# Nanobody edits against a Bacteroidota transcriptional regulator

The target is a transcriptional regulator from Bacteroidota, possibly a single domain of it.

Target sequence: MDRHWNTEKLNKYLSRIDGAIMAGKYNLAVKLAHRCLKQYYASFIKLYDVPLEQLQPDNVRYMAITICRYLNSYFRKCGIPYSERRLMFISLVSNVIFIATMNLYDSRDDYLADKAMATYARENVGSIISYMMRYFS

Starting nanobody, numbered sequentially along the chain: QVQLQESGGGLVEAGGSLRLSCLGSGLYSSLTAVGWFRQAPGKEREFVASISRSGGYTNYADSVKGRFTISRDNAKNTVYLQMSSLKPEDTAVYYCAGLTPSRDLVWGQGTQVTVSS

The two are predicted to dock like this:
């Protein structure tokens, strides 16, 4: 569904990730966190007509860079106080989650997510989407 | 600050049923998921089932799928484990556990379930 995200939709994803963590399914938790972030970014890009110079919409790393450029321009245009470093962290964290997920697909036996990585992914996905929803409800 | 209290354990014949309850108090509403683990004699504690805060998402260990059902009543701060088609290998101490926001587990004291053949 392409409808803009709300707290209920975010909480459904976070609940699935938390259930995976509780069950010790850390690879699944990381994959679900990545899927959550990817779907949010894709929905955001579509809903706000965020300009894409590179057509790779299912690449979370590219989406994050594109969205952070859009947020920087939007906050400056609207006179909203913001932290450029916070936007840099959003882009960096999205890349960490992307790489962790790709390692799970590419190096199945050599890379296994642990509780620390699953927790990192879960906390940061929640933080990023909650932050953006404060401005784009 | 979270307290979990199990009840409903006991002795039951193979093929029988039991319902375990886990009553939460204190900062119970802060838990993001609640569930059950079990520890059989001489074995490591293992995951059994969990349910999310909203009740919308459940997880089960493969060994109990189709036989056990987890549910919750948020008005009563209680999580239930309905166990059916019990087998002697289900004999264990069953622990209620809660997942904190920091992804640590808090534990109850345990309740014994014994399935006689």
């Amino acid at each position: 569904m392409d409808r803009h995200w709300n707290t209920e939709k975010l909480n459904k994803y976070l609940s699935r990730i938390d259930g995976a963590i509780m069950a010790g399914k850390y690879n699944l938790a990381v994959k679900l966190a990545h899927r959550c972030l990817k779907q949010y970014y894709a929905s955001f890009i579509k809903l706000y007509d965020v300009p894409l110079e590179q057509l790779q919409p299912d690449n979370v790393r590219y989406m994050a860079i594109t969205i952070c450029r859009y947020l920087n321009s939007y906050f400056r245009k609207c006179g909203i106080p913001y932290s450029e470093r916070r936007l840099m962290f959003i882009s960096l964290v999205s890349n960490v989650i992307f790489i962790a997920t790709m390692n799970l697909y590419d190096s199945r036996d050599d890379y296994l997510a642990d509780k620390a990585m699953a927790t990192y992914a879960r906390e940061n996905v929640g933080s990023i989407i909650s932050y953006m929803m404060r401005y784009f409800s | 600050q979270v307290q979990l209290q199990e009840s409903g354990g006991g002795l039951v014949e193979a093929g029988g049923s039991l319902r375990l309850s886990c009553l939460g108090s204190g900062l119970y509403s802060s838990l993001t998921a609640v569930g059950w683990f079990r520890q059989a004699p001489g074995k490591e504690r293992e995951f059994v089932a969990s349910i999310s805060r909203s009740g919308g998402y459940t997880n089960y260990a493969d060994s109990v799928k189709g036989r056990f059902t987890i549910s919750r009543d948020n008005a009563k701060n209680t999580v239930y484990l309905q166990m059916s088609s019990l087998k002697p290998e289900d004999t264990a101490v069953y622990y209620c556990a809660g997942l904190t926001p920091s992804r640590d587990l808090v534990w109850g004291q345990g309740t014994q379930v014994t399935v006689s053949s």

All structures and outcomes here are computational predictions, and none has been tested experimentally.

## T32K and L105V

The first candidate pairs T32K in CDR1 with L105V in CDR3 and is computed to be strongly unfavorable. In the starting design, T32 hydrogen-bonds to the target's D18 and L105 rests against its M22. Lysine might seem a natural partner for aspartate, but the candidate cannot be placed reliably on the target. Either edit could be responsible, and the starting design remains the incumbent.

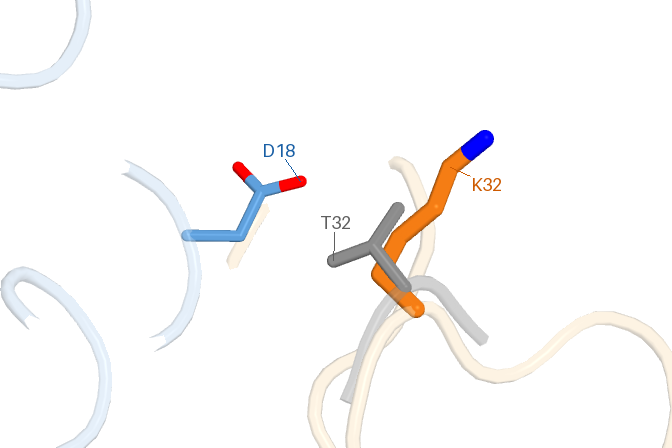
T32K beside the target's D18, with the old side chain in gray, the new one in orange and target residues in blue. Throughout, dashed lines are the polar contacts of just the one model drawn; only those that persist from model to model count as bonds in the text.

## A33G and R103T

A33G in CDR1 with R103T in CDR3 is computed to be unfavorable. A33 only grazes the target's M22, whereas R103 forms a salt bridge with D18 and lies along I21, T119 and R122. Threonine probably cannot span that surface, and glycine may loosen CDR1, but the binding mode is too uncertain to check either idea.

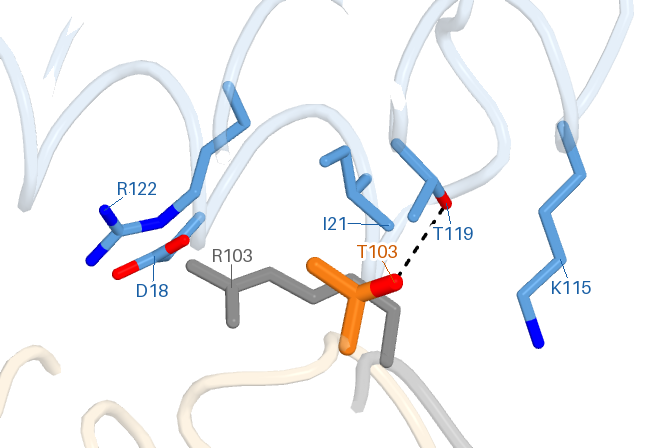
R103T with the target's D18, I21, K115, T119 and R122.

## L99R

Alone, L99R in CDR3 is computed to be highly unfavorable. The leucine sits against the target's D18 and M22, and with arginine no dependable complex emerges. Despite the nearby acid, this spot probably suits a compact hydrocarbon better than a long, charged side chain.

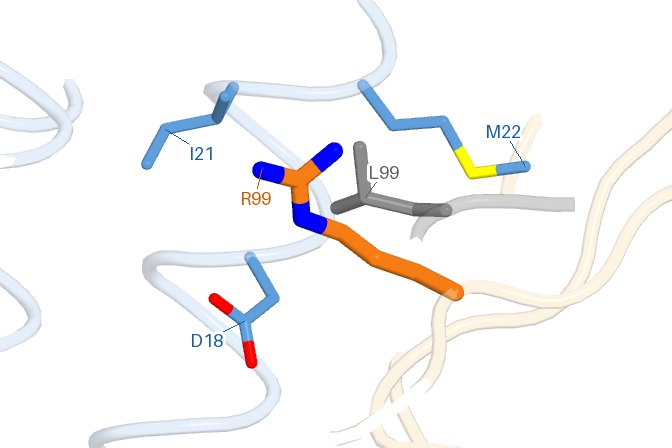
L99R with the target's D18, I21 and M22.

## A33K and Y57F

The computed effect of A33K in CDR1 plus Y57F in CDR2 is strongly unfavorable. Y57 lies across the target's K12, S15 and R16, and phenylalanine keeps its ring while dropping the hydroxyl. Lysine introduces a charge near M22, which seems the harsher change, but the edits are not separated and the candidate's placement is uncertain.

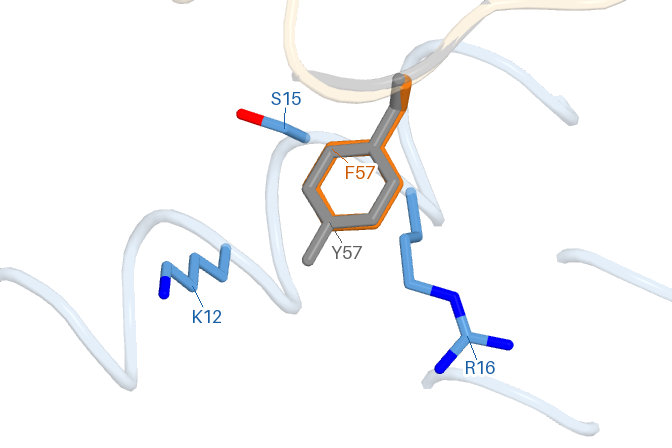
Y57F, overlaid on the earlier design's pose, with the target's K12, S15 and R16.

## S102T

S102T in CDR3 is computed to be neutral. Serine and threonine both just brush the target's T119, so the extra methyl group apparently finds little to do. The incumbent keeps its serine.

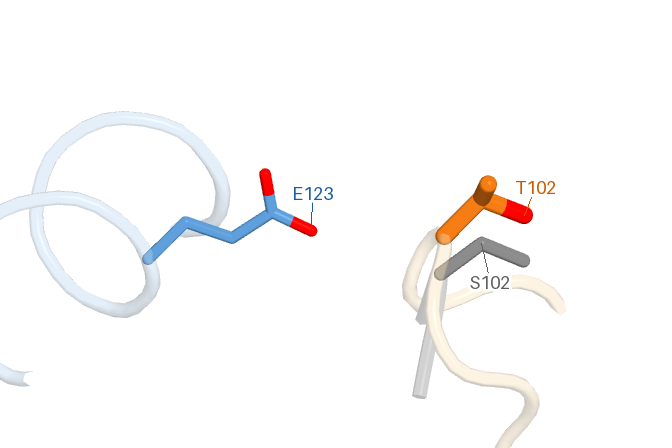
S102T with the target's E123.

## S50V

S50V in CDR2 comes out as strongly unfavorable in the computation. S50 touches the target's M22, so a greasier residue looks reasonable, yet the model finds no convincing arrangement for the complex. Valine's branched shape may fit poorly here, though there are no new contacts to confirm that.

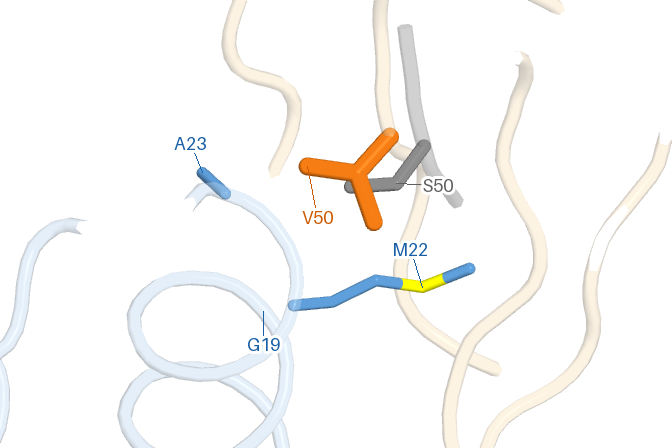
S50V with the target's G19, M22 and A23.

## L99I

The CDR3 edit L99I is also computed to be very unfavorable. Isoleucine matches leucine in size and hydrophobicity but branches closer to the backbone. Leucine's fit against the target's D18 and M22 gives way to an uncertain binding mode, suggesting that shape matters here as well as chemistry.

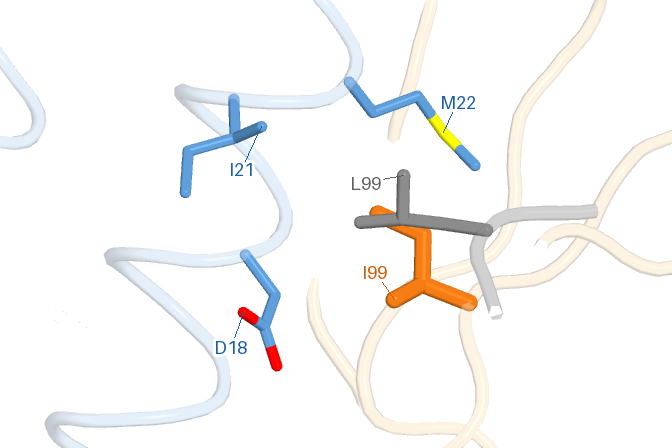
L99I with the target's D18, I21 and M22.

## N59F

N59F in CDR2 is computed to be favorable and becomes the incumbent. The asparagine hydrogen-bonds to the backbone of the target's G19, while the phenyl ring spreads over G19, A20, A23, K25 and L28. Glycine and alanine leave an open, largely nonpolar stretch of helix, and covering it plausibly outweighs the lost bond.

Elsewhere, the binder's S52 and S54 settle against the target's S15 and K12 respectively, while the backbone of R103 loses a hydrogen bond to the target's K115.

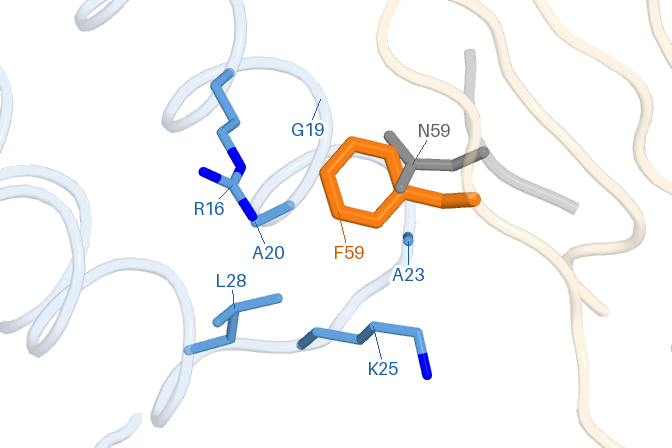
N59F with the target's R16, G19, A20, A23, K25 and L28.

## G35R and R103M

Combining G35R in CDR1 with R103M in CDR3 is computed to be heavily unfavorable, and neither is kept. G35 lies at the fringe of the target's M22, where arginine may find no room. Methionine cannot reproduce the salt bridges that R103 now makes with the target's D18 and E123. With no trustworthy structure, both explanations remain open.

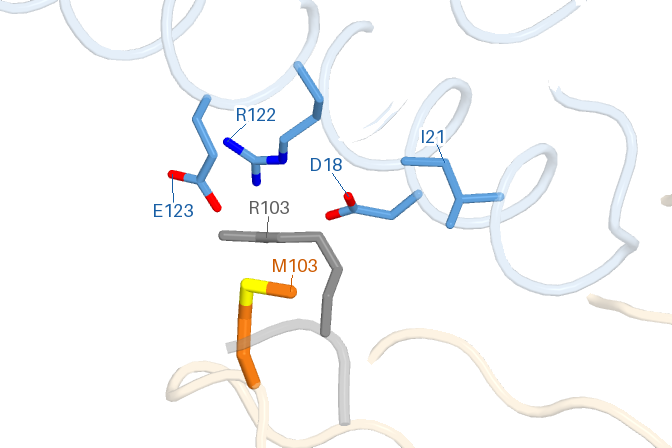
R103M, overlaid on the earlier design's pose, with the target's D18, I21, R122 and E123.

## G98W

For G98W in CDR3, the computed outcome is strongly unfavorable. The glycine makes only glancing contact with the target's M22, and the tryptophan variant has no well-defined position on the target. So large a ring may crowd the binder residues already gathered around that methionine.

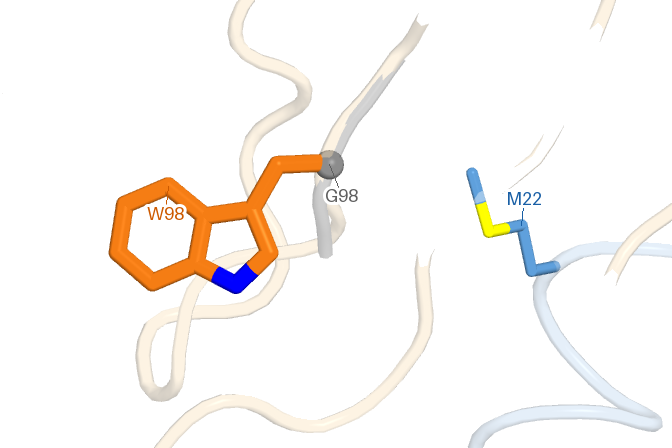
G98W with the target's M22.

## S52A and R103H

S52A in CDR2 with R103H in CDR3 is computed to make little difference, so the incumbent stands. Alanine preserves the serine's contact with the target's S15. Histidine replaces the salt bridges to D18 and E123 with hydrogen bonds and nestles against I21, T119, R122 and E123. It also avoids holding arginine's positive charge beside the target's R122, so the salt bridges appear replaceable.

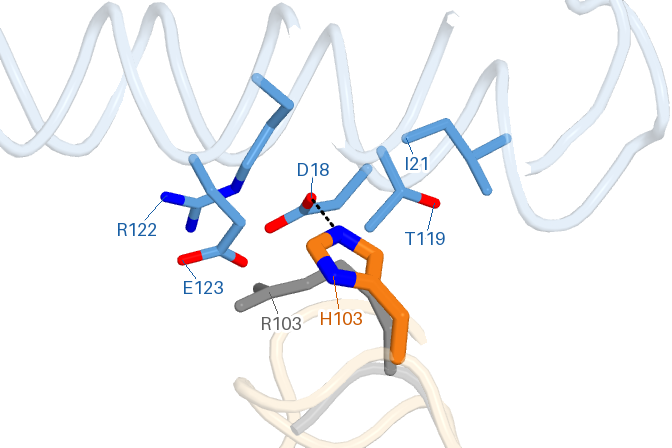
R103H with the target's D18, I21, T119, R122 and E123.

## T32S and G55N

Together, T32S in CDR1 and G55N in CDR2 are computed to be favorable, and both enter the incumbent. T32 by now only leans on the target's D18, whereas serine hydrogen-bonds to it. Glycine 55 hardly reaches the target's K12, but asparagine forms a hydrogen bond with S15. Small polar groups seem suited to these polar sites, though the credit cannot be divided.

The binder's R103 also regains its backbone bond to K115 and its contact with T119, while S52 and S54 lose their packing.

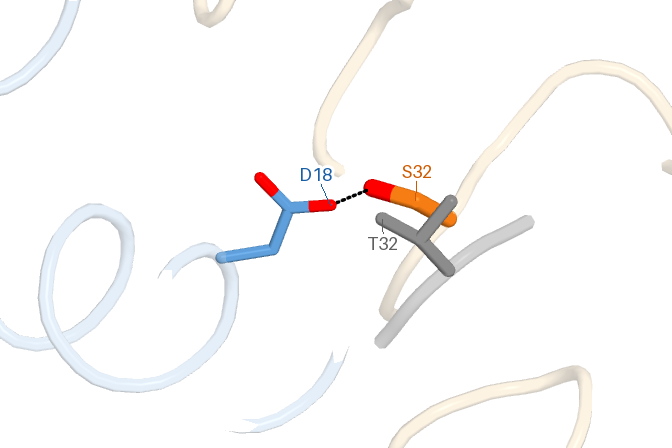
T32S with the target's D18.

## A33M and R103Y

The candidate with A33M in CDR1 and R103Y in CDR3 is computed to be favorable and takes over as incumbent. Where alanine only skims the target's M22, methionine reaches D18 and G19. Tyrosine gives up the salt bridges but covers I21, T119, R122 and E123, retains the backbone bond to K115, and hydrogen-bonds to R122, which arginine would tend to repel.

The binder's S32 loses its bond to D18. Broader packing and relief of the charge conflict may explain the gain, which belongs to the pair.

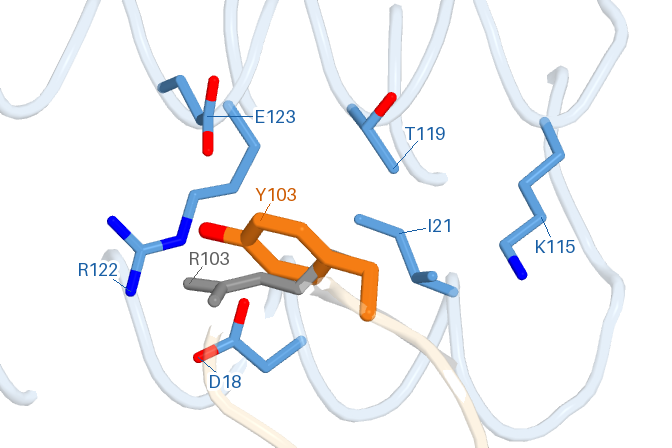
R103Y with the target's D18, I21, K115, T119, R122 and E123.

## F59N and L99V

Reverting with F59N in CDR2 while adding L99V in CDR3 is computed to be strongly unfavorable. Asparagine merely skirts the target's S15 and G19, abandoning the patch the ring covered. Valine keeps M22 but loses D18, and the binder's framework residue F47 also slips off M22. Both edits reduce packing, consistent with the earlier results at these positions.

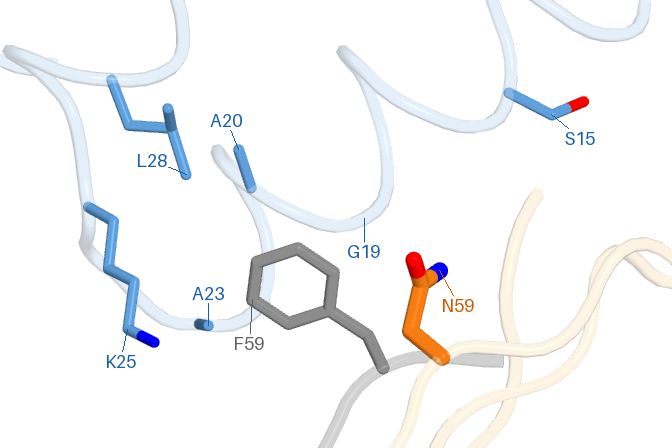
F59N with the target's S15, G19, A20, A23, K25 and L28.

## L99I and L105K

In CDR3, L99I with L105K is computed to be unfavorable. Like valine, isoleucine holds the target's M22 but loses D18. Lysine at 105 retains only a trace of leucine's contact with M22, as one might expect of a charged residue beside a nonpolar one. The binder's Y103 picks up packing and a hydrogen bond with D18, evidently without making up the difference.

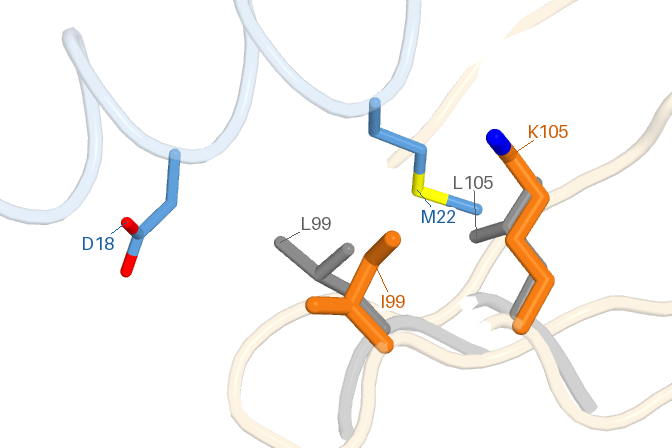
L99I and L105K with the target's D18 and M22.

## Y103Q

On its own, Y103Q in CDR3 is computed to be unfavorable. Of tyrosine's partners on the target, glutamine keeps only T119, and the hydrogen bonds to K115 and R122 disappear.

The effects spread: the binder's S32, M33 and F59 gain contacts with D18, M22 and R16 respectively, while Y57 leaves S15 and F59 leaves A23 and K25. This single edit suggests that the ring helps seat the whole binder.

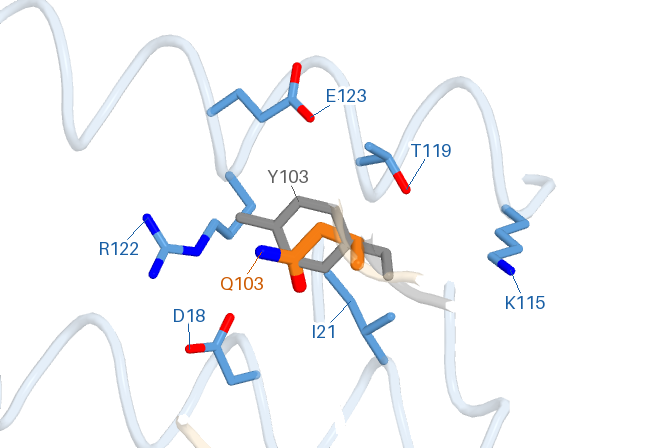
Y103Q with the target's D18, I21, K115, T119, R122 and E123.

## M33V and Y103E

M33V in CDR1 with Y103E in CDR3 gives a strongly unfavorable computed result. Valine keeps the target's D18 and G19 and adds M22. Glutamate forms a salt bridge with R122, but brings negative charge close to D18 and retains only T119 of the ring's packing.

Although the binder's S32 re-engages D18, N55 loses a bond to the target's N11 backbone, Y57 leaves S15 and L99 leaves M22. Glutamate looks the likelier cause, but valine is not tested separately.

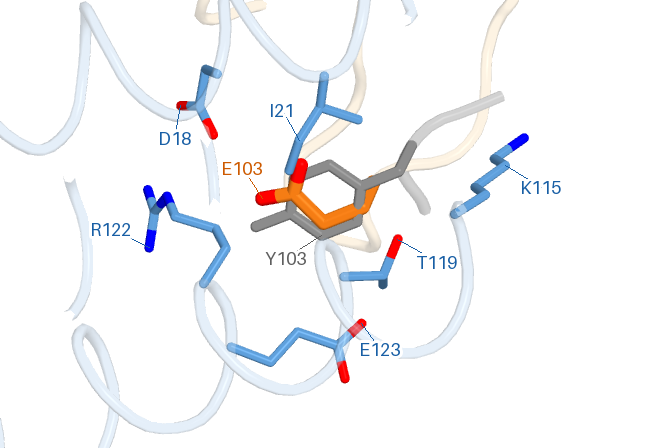
Y103E with the target's D18, I21, K115, T119, R122 and E123.

## S50P and G98L

S50P in CDR2 with G98L in CDR3 is computed to be roughly neutral and is not adopted. Proline touches the target's G19 and M22 only lightly, where serine sits firmly against M22. Leucine engages M22 no more than glycine does. The binder's M33 gains S15, but N55 loses its bond to N11 and F59 loses A20 and A23. The contacts do not explain why proline is tolerated at 50 when valine is not.

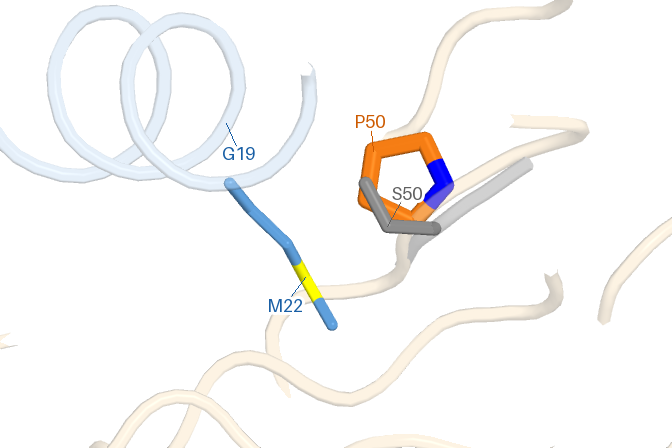
S50P with the target's G19 and M22.

## The resulting design

The best design overall carries T32S, A33M, G55N, N59F and R103Y. It is computed to be much more favorable than the start, with a confidently predicted interface.

Final sequence: QVQLQESGGGLVEAGGSLRLSCLGSGLYSSLSMVGWFRQAPGKEREFVASISRSNGYTFYADSVKGRFTISRDNAKNTVYLQMSSLKPEDTAVYYCAGLTPSYDLVWGQGTQVTVSS

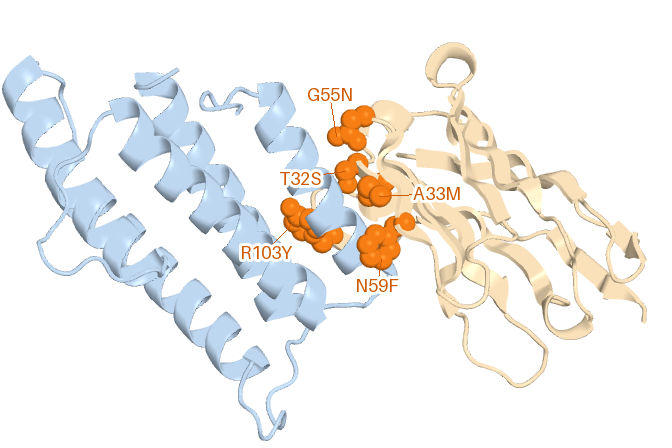
The final complex, with the target in pale blue, the binder in pale orange and side chains that differ from the start as orange spheres.

## What this target wants

The predictions favor a mostly nonpolar collar around the target's M22, formed by the binder's F37, F47, S50, L99 and L105. Leucine is preferred at 99, where every replacement tried appears in an unfavorable candidate.

They also favor an aromatic residue on either side. Phenylalanine at 59 covers the target's patch from G19 to L28. At 103, a ring with hydrogen-bonding ability, tyrosine or perhaps histidine, suits the mixed surface of I21, T119, R122 and E123. Nearby, the binder's M33 covers D18 and G19, and D104 pairs with K115. In CDR2, small polar residues at 52 and 55 bond to the target's S15, with N55 also reaching N11 and Y57 lying over S15 and R16.

The predictions argue against valine at 50, tryptophan at 98, arginine or beta-branching at 99, and glutamine or glutamate at 103. Every candidate that adds lysine or arginine near D18 or M22 is computed to be unfavorable, though most carry a second edit. Overall, they favor well-fitted packing over added charge.